User: What is the target, and where does the binder sit on it?

Reply: The target is a WYL domain containing protein. Its site spans strands, helices and loops, mixing aromatic side chains with many lysines and arginines.

User: The target sequence is: MIDTNIDDLLKTGIVEFEFEKADGSVKTVKGTRDLSCIAEEFHPKPRPVKLDEDGNEIKYEKTEKQKATCGYFDVDAQGWRSFKRANLIKVVSYD
The starting minibinder, 65 residues long, is: QNQKKKRRRKEERRELREILIIYLRGVMNGKAEEQPEKMDMIVDLIIEDDDEETAELAHLYFQLL

Computed backbone of the complex, before any changes:
């Protein structure tokens, strides 16, 4: 297993981590995907189930670009942000 | 001049963001399907972006998981 799994850490609380942006600059953020750390107004909303022509639930497969992108809620900015998972430099701290 | 180029880029980005917000709301309401090309365009717009104007697009995108 990879020494650091940012996705698992984000689910459990607030993570301070560092990543490289496409322009070469480095950014340090405090992010989370733990809903208990995120105000309800930023939580996912329910949506209708989509059905195909045969009445089966449509299940969308994420693209490679989507899979490579890690989303997090930036606790300082109070908004959803993202970065390329492969550009993670290090995890500074976590709960 | 750099001011004109910067303004033109902002206008193009704003227009695309608005189109994709409408698209994502359609997806959330069951009026449109997830399309890989549009999802990739959304990812390109929101990746690493700190812009408050992009926050609504990012919010909608992350509601889809």
How should I read the results?

Reply: All structures and outcomes here are computed predictions, not measurements, and real binding may differ. Each design is compared with the template, the best design so far.

User: What do the binder edits p.Val27Asn, p.Gln35Leu and p.Asp40Tyr do?

Reply: They are expected to hurt badly. In the template, binder Asp40 in helix 2 hydrogen-bonds to target Thr63 and rests against Lys65, while binder Val27 and Gln35 only graze the target. The variant cannot be placed reliably. Replacing a small acid with a bulky ring may be responsible, but that edit is not isolated.

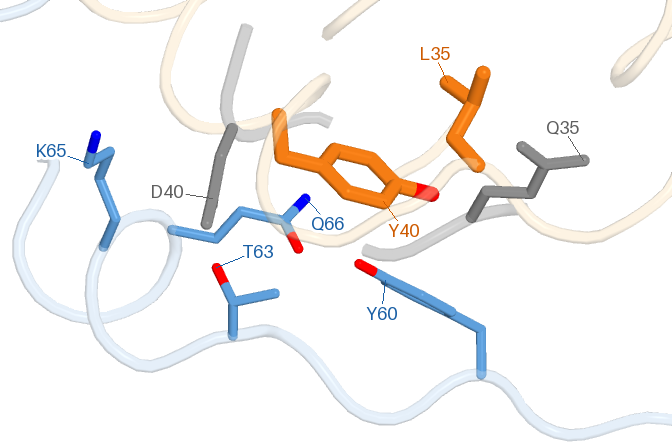
Edits p.Asp40Tyr and p.Gln35Leu overlaid on the earlier pose near target Tyr60, Thr63 and Lys65, with old side chains gray, new ones orange and target residues blue. In every panel, a dashed line is a polar contact in that particular model; a bond that most other predictions lack is treated as absent in the text.

User: What about p.Phe62Tyr?

Reply: It is predicted to boost binding, and this design becomes the template. The ring, in helix 3, still lies against target Gly71, Trp80 and Ser82, leaves Arg81, and gains a hydrogen bond to Ser82, so the added hydroxyl is a plausible cause. Binder Asp51 also gains salt bridges to target Lys27 and Arg81, while binder Ala32 and Glu48 lose contacts.

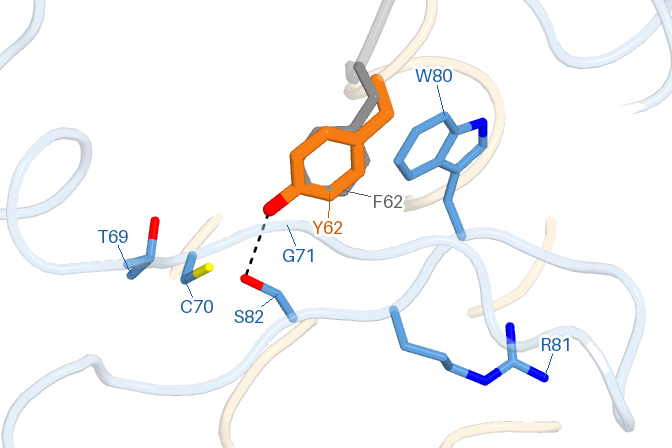
Edit p.Phe62Tyr beside target Gly71, Trp80 and Ser82.

User: And p.Gln63Lys?

Reply: It is predicted to be harmless, but is not adopted. Either residue in helix 3 hydrogen-bonds to the backbone of target Glu41 and meets target Lys45, including through a backbone-to-backbone bond. Lysine apparently substitutes adequately in this template.

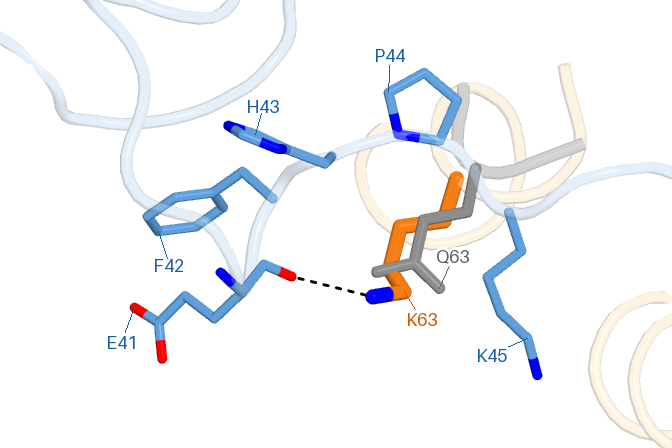
Edit p.Gln63Lys beside target Glu41, Phe42 and Lys45.

User: How do p.Glu34Pro, p.Asp51Pro and p.Tyr62Asn fare?

Reply: The design ranks worse. The prolines keep some contact but cannot form the salt bridges from binder Glu34 to target Arg47 and from binder Asp51 to target Lys27 and Arg81. Binder Asn62 reaches only target Trp80. Both lost charge pairing and the missing ring could contribute.

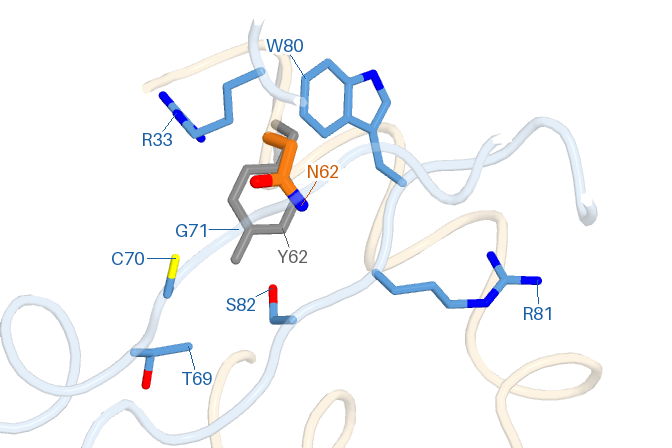
Edit p.Tyr62Asn near target Gly71, Trp80 and Ser82.

User: What happens with p.Arg8Met and p.Leu65Gln?

Reply: The predicted effect is positive, and both enter the template. Their own contacts do not explain it: before and after, binder position 8 in helix 1 has no stable partner, and terminal position 65 only brushes target Pro44 and Lys62. The binder shifts, its Ala32 backbone bonding to target Lys50 and its Asp50 pairing with target Lys21, while its Tyr62 leaves target Ser82.

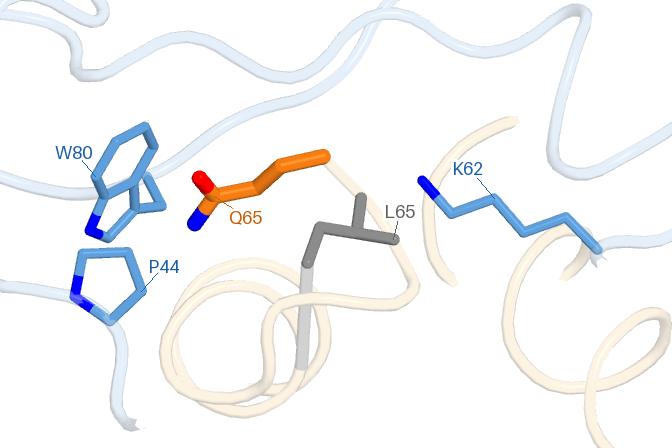
Edit p.Leu65Gln near target Pro44 and Lys62, with the old binder overlaid on the new pose.

User: And p.Asp51Pro alone?

Reply: It ranks about the same, so the template stays. Binder Asp51 in helix 3 has no lasting contact in this template, so there is presumably little to lose. Proline touches target Arg81, while the pose shifts and trades contacts elsewhere.

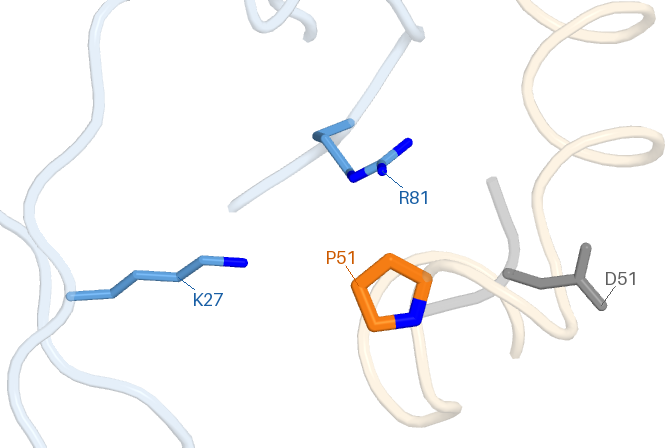
Edit p.Asp51Pro near target Lys27 and Arg81, with the old binder overlaid on the new pose.

User: What do p.Met28Tyr and p.Pro36Thr do?

Reply: They are predicted to diminish binding sharply. Binder Met28 in helix 1 only skims target Pro48, as binder Pro36 in helix 2 does target Tyr60 and Thr63. The variant has no dependable placement, which these light contacts do not explain.

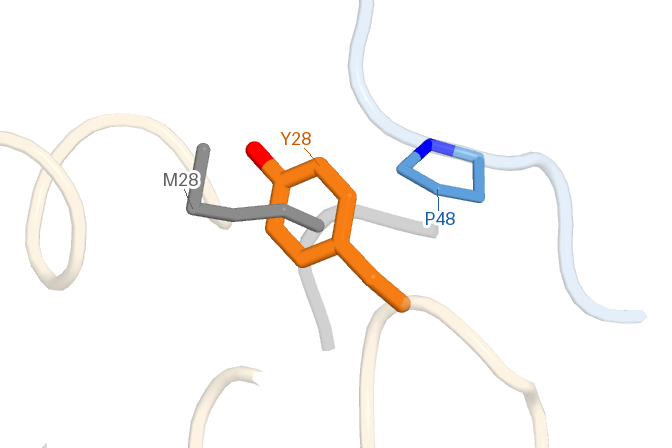
Edit p.Met28Tyr beside target Pro48.

User: How about p.Ile47Leu, p.Tyr62Phe and p.Gln63Leu?

Reply: The predicted effect is neutral, and none is kept. Binder Leu47, similar to isoleucine in size and hydrophobicity, still covers target Thr69, Ser82, Phe83 and Lys84. Binder positions 62 and 63, hardly engaged in this template, now meet target Gly71 and Trp80, and Phe42 and Lys45, respectively. Losses elsewhere, including the salt bridge to target Lys21, may offset this.

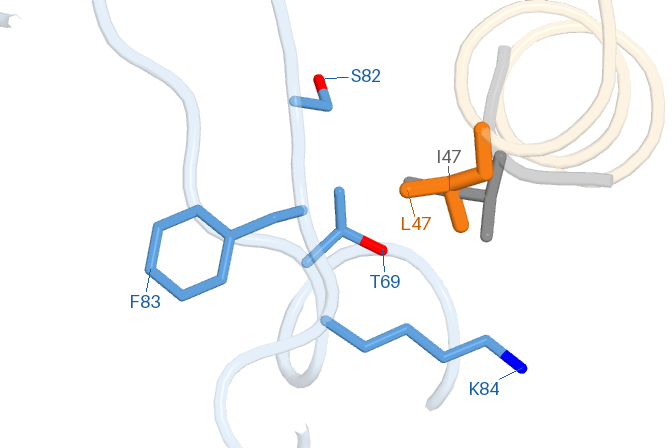
Edit p.Ile47Leu among target Thr69, Ser82, Phe83 and Lys84.

User: And p.Pro36Glu, p.His59Gln and p.Tyr62Phe?

Reply: This design ranks far worse, with no trustworthy arrangement of the complex. In the template, binder His59 in helix 3 lies against target Gly71 and Trp80, whereas the other two positions make only glancing contact. Losing the histidine ring may matter, though the edits cannot be separated.

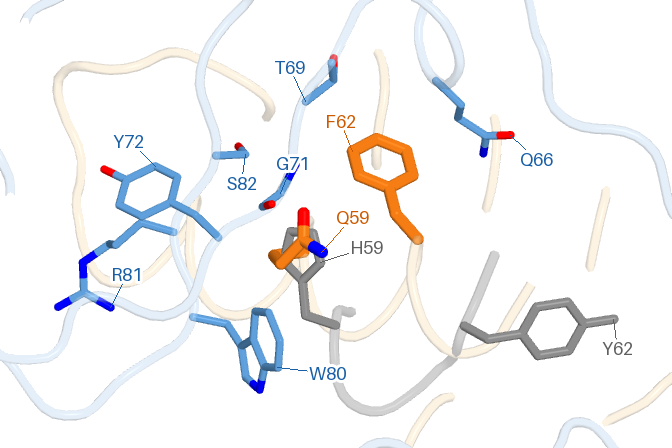
Edits p.His59Gln and p.Tyr62Phe near target Gly71, Trp80 and Ser82.

User: What does p.Glu37Tyr do?

Reply: It is expected to make little difference and is left out. Neither side chain at this helix 2 position holds on to the target, which probably explains the tolerance.

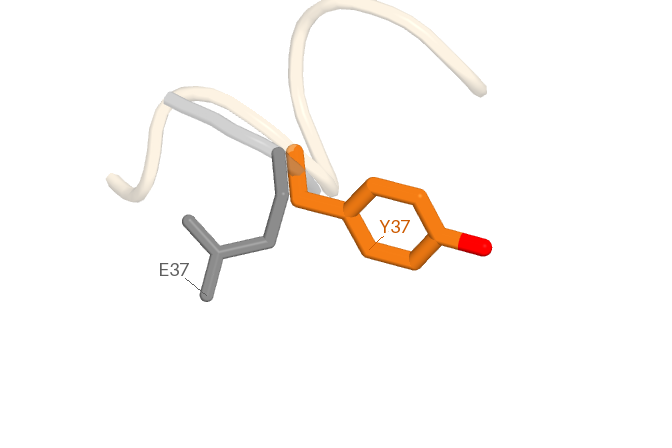
Edit p.Glu37Tyr, with no target residue close enough to draw.

User: What about p.Asp40Phe and p.Glu56Asp?

Reply: The pair is predicted to be very harmful. Binder Phe40 still touches target Lys65, but its ring cannot make the hydrogen bond to Thr63. In helix 3, binder Glu56 contacts target Gly79 and forms a salt bridge with Arg81; aspartate loses both, perhaps because it is too short. Either edit could be responsible.

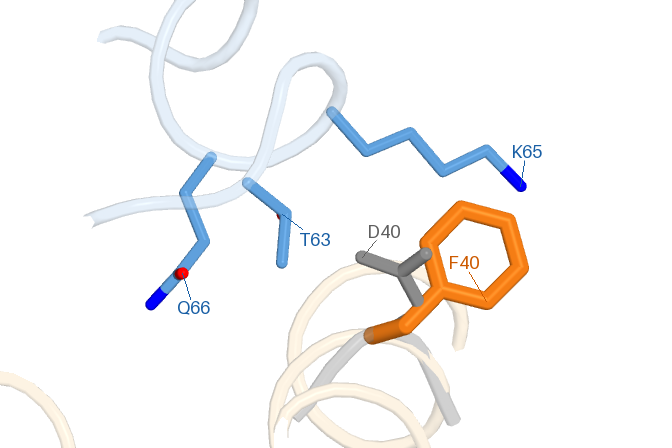
Edit p.Asp40Phe beside target Thr63, Lys65 and Gln66.

User: How do p.Val27Ile, p.Asp44Glu and p.His59Asn fare?

Reply: Together they are expected to help, and all join the template. Binder position 27 exchanges a backbone hydrogen bond to target Lys50 for packing against Arg47. Binder Glu44 preserves the salt bridge to target Lys65. Binder Asn59 trades histidine's packing against target Gly71 and Trp80 for contact with Phe42 and a hydrogen bond to the Trp80 backbone, a role that suits an amide. As the pose shifts, binder Tyr62 regains target Ser82, and binder Gln63 engages target Glu41 and Phe42. No single edit can take the credit.

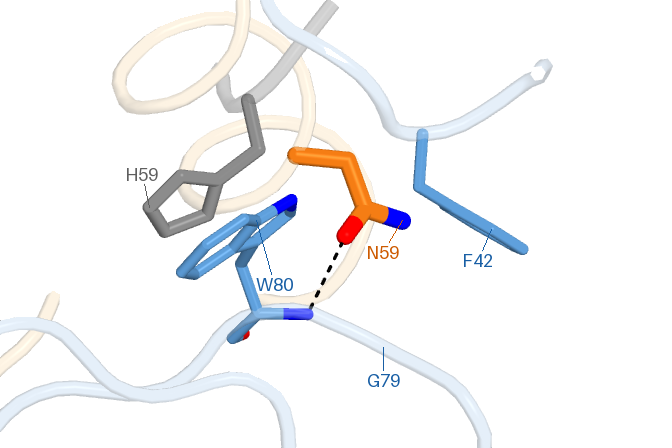
Edit p.His59Asn near target Phe42 and Trp80, with the old binder overlaid on the new pose.

User: And p.Ile47Asp with p.Tyr62Phe?

Reply: The predicted effect is negative. Binder Asp47 gains a salt bridge to target Lys84 but gives up isoleucine's broad packing across Thr69, Ser82, Phe83 and Lys84. Binder Phe62 keeps its ring contacts without the hydrogen bond to target Ser82. The new charge pair seems too little compensation.

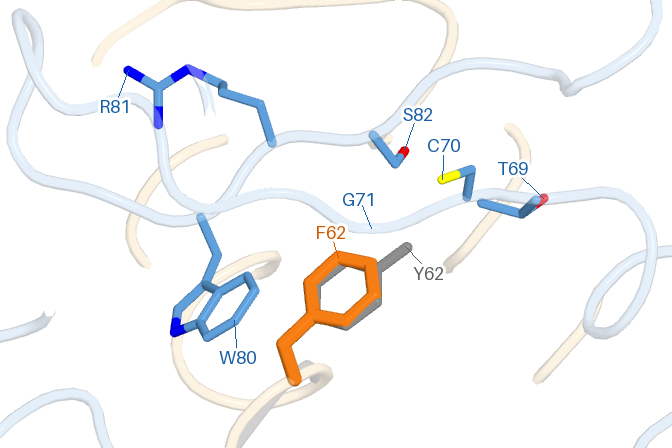
Edit p.Tyr62Phe beside target Gly71, Trp80 and Ser82.

User: What happens with p.Glu33Lys, p.Glu48Lys and p.Leu64Arg?

Reply: They are predicted to diminish binding greatly, leaving the binder's position uncertain. In the template, binder Glu33 pairs with target Lys50, binder Glu48 grazes target Ala22, and binder Leu64 leans on target Arg47. Every edit adds positive charge near a basic site, so repulsion is plausible.

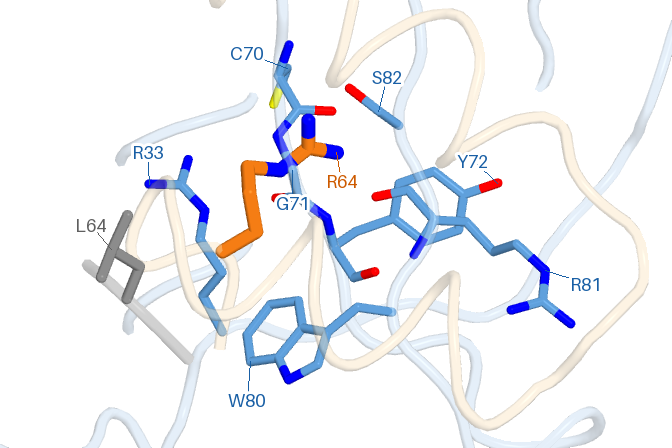
Edit p.Leu64Arg overlaid on the earlier pose, with target Arg33, Trp80 and Arg81.

User: What about p.Ile27Val, p.Tyr62Phe and p.Gln65Leu?

Reply: These returns to starting residues are expected to hurt. The smaller binder Val27 scarcely reaches target Arg47, and binder Phe62 loses the hydrogen bond to target Ser82. Binder Leu65 gains packing with target Pro44 and Lys45 and a backbone hydrogen bond to Arg47, apparently not enough to compensate.

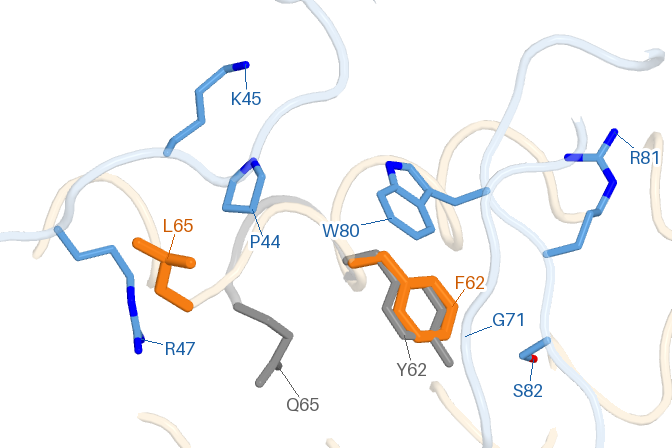
Edits p.Tyr62Phe and p.Gln65Leu with target Pro44, Lys45, Arg47, Trp80 and Ser82.

User: What does p.Gln63Lys do on this template?

Reply: Here it ranks far worse, and no reliable complex emerges. Binder Gln63 hydrogen-bonds to the backbones of target Glu41 and Lys45 and rests against Phe42. The same edit is neutral on the earlier template, so charge alone is an insufficient explanation; the shifted surroundings may accommodate lysine less well.

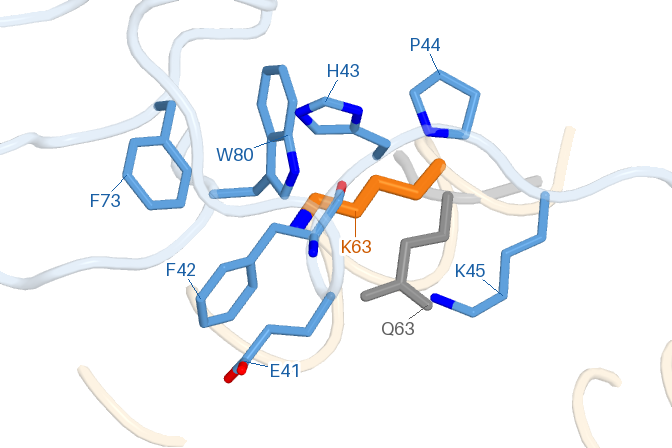
Edit p.Gln63Lys overlaid on the earlier pose near target Glu41, Phe42 and Lys45.

User: And p.Glu44Trp?

Reply: It is predicted to be harmless, and the template is unchanged. Tryptophan loses glutamate's packing and salt bridge with target Lys65 and finds no stable partner. That bridge appears dispensable, although a new one between binder Asp51 and target Lys21 may compensate.

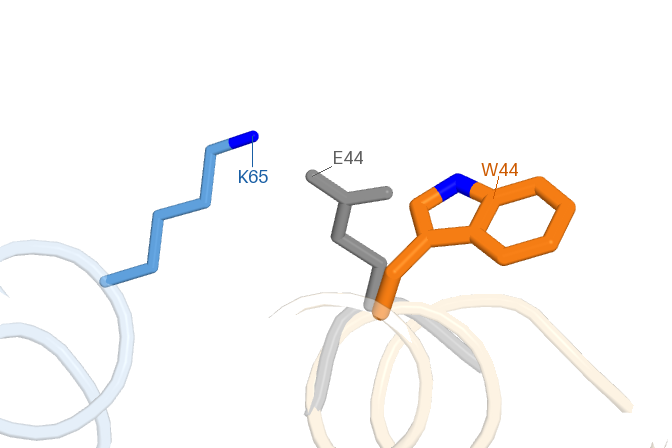
Edit p.Glu44Trp beside target Lys65.

User: How do p.Glu33Pro and p.Tyr62Ile fare?

Reply: They are predicted to be harmful. Proline at binder loop position 33 removes the salt bridge to target Lys50. Binder Ile62 retains only target Trp80, losing Gly71 and Ser82, perhaps because it lacks the ring's reach. Binder Ile27 also loses its packing with target Arg47.

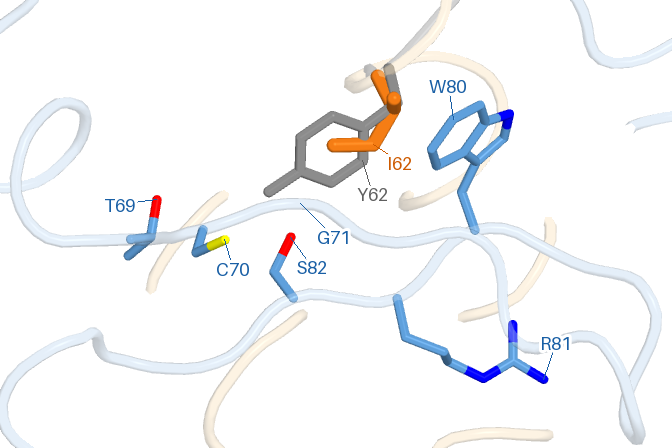
Edit p.Tyr62Ile near target Gly71, Trp80 and Ser82.

User: What about p.Met28Tyr, p.Glu33Gly and p.Gln65Tyr?

Reply: The predicted effect is strongly negative, and the binder cannot be positioned with confidence. In the template, binder Met28 lies against target Lys45, binder Glu33 pairs with target Lys50, and binder Gln65 brushes target Pro44. Added bulk, lost charge or a looser loop could each contribute.

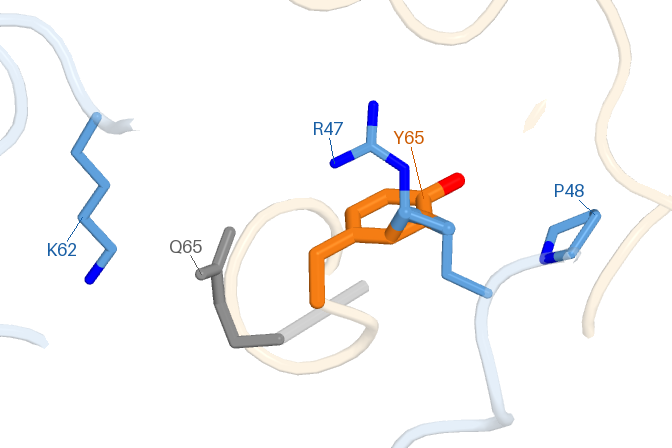
Edit p.Gln65Tyr near target Arg47, Pro48 and Lys62.

User: Which design is best overall?

Reply: The one carrying p.Arg8Met, p.Val27Ile, p.Asp44Glu, p.His59Asn, p.Phe62Tyr and p.Leu65Gln. It ranks far better than the start, with a confidently predicted interface.
Its sequence is: QNQKKKRMRKEERRELREILIIYLRGIMNGKAEEQPEKMDMIVELIIEDDDEETAELANLYYQLQ

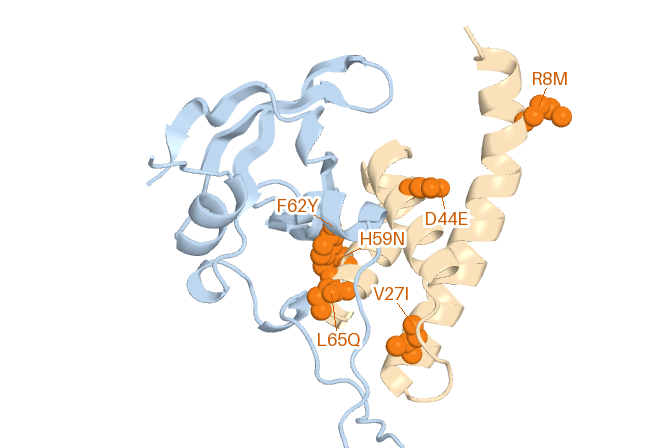
The whole final complex, with the target pale blue, the binder pale orange and side chains that differ from the start as orange spheres.

User: What does this target want from a binder?

Reply: The predictions favor tyrosine at binder position 62, covering target Gly71 and Trp80 and hydrogen-bonding to Ser82; this is the only gain traced to a single edit. They also favor isoleucine or leucine at binder position 47, against target Thr69 and Ser82 to Lys84. The binder amides Asn59 and Gln63 bond to the target backbone, while binder Ile27 and Leu64 rest against target Arg47.

Acidic binder residues appear to suit the rest: Glu33 facing target Lys50, Glu34 facing target Arg47, and Asp40 facing target Thr63. Binder positions 37 and 44 tolerate the aromatics tried.

The predictions disfavor lysine at binder position 63 in the final setting. With less certainty, because the edits come in groups, they also disfavor aromatics at 28 and 40, aspartate at 47, nonaromatic residues at 62, and added positive charge facing this basic site.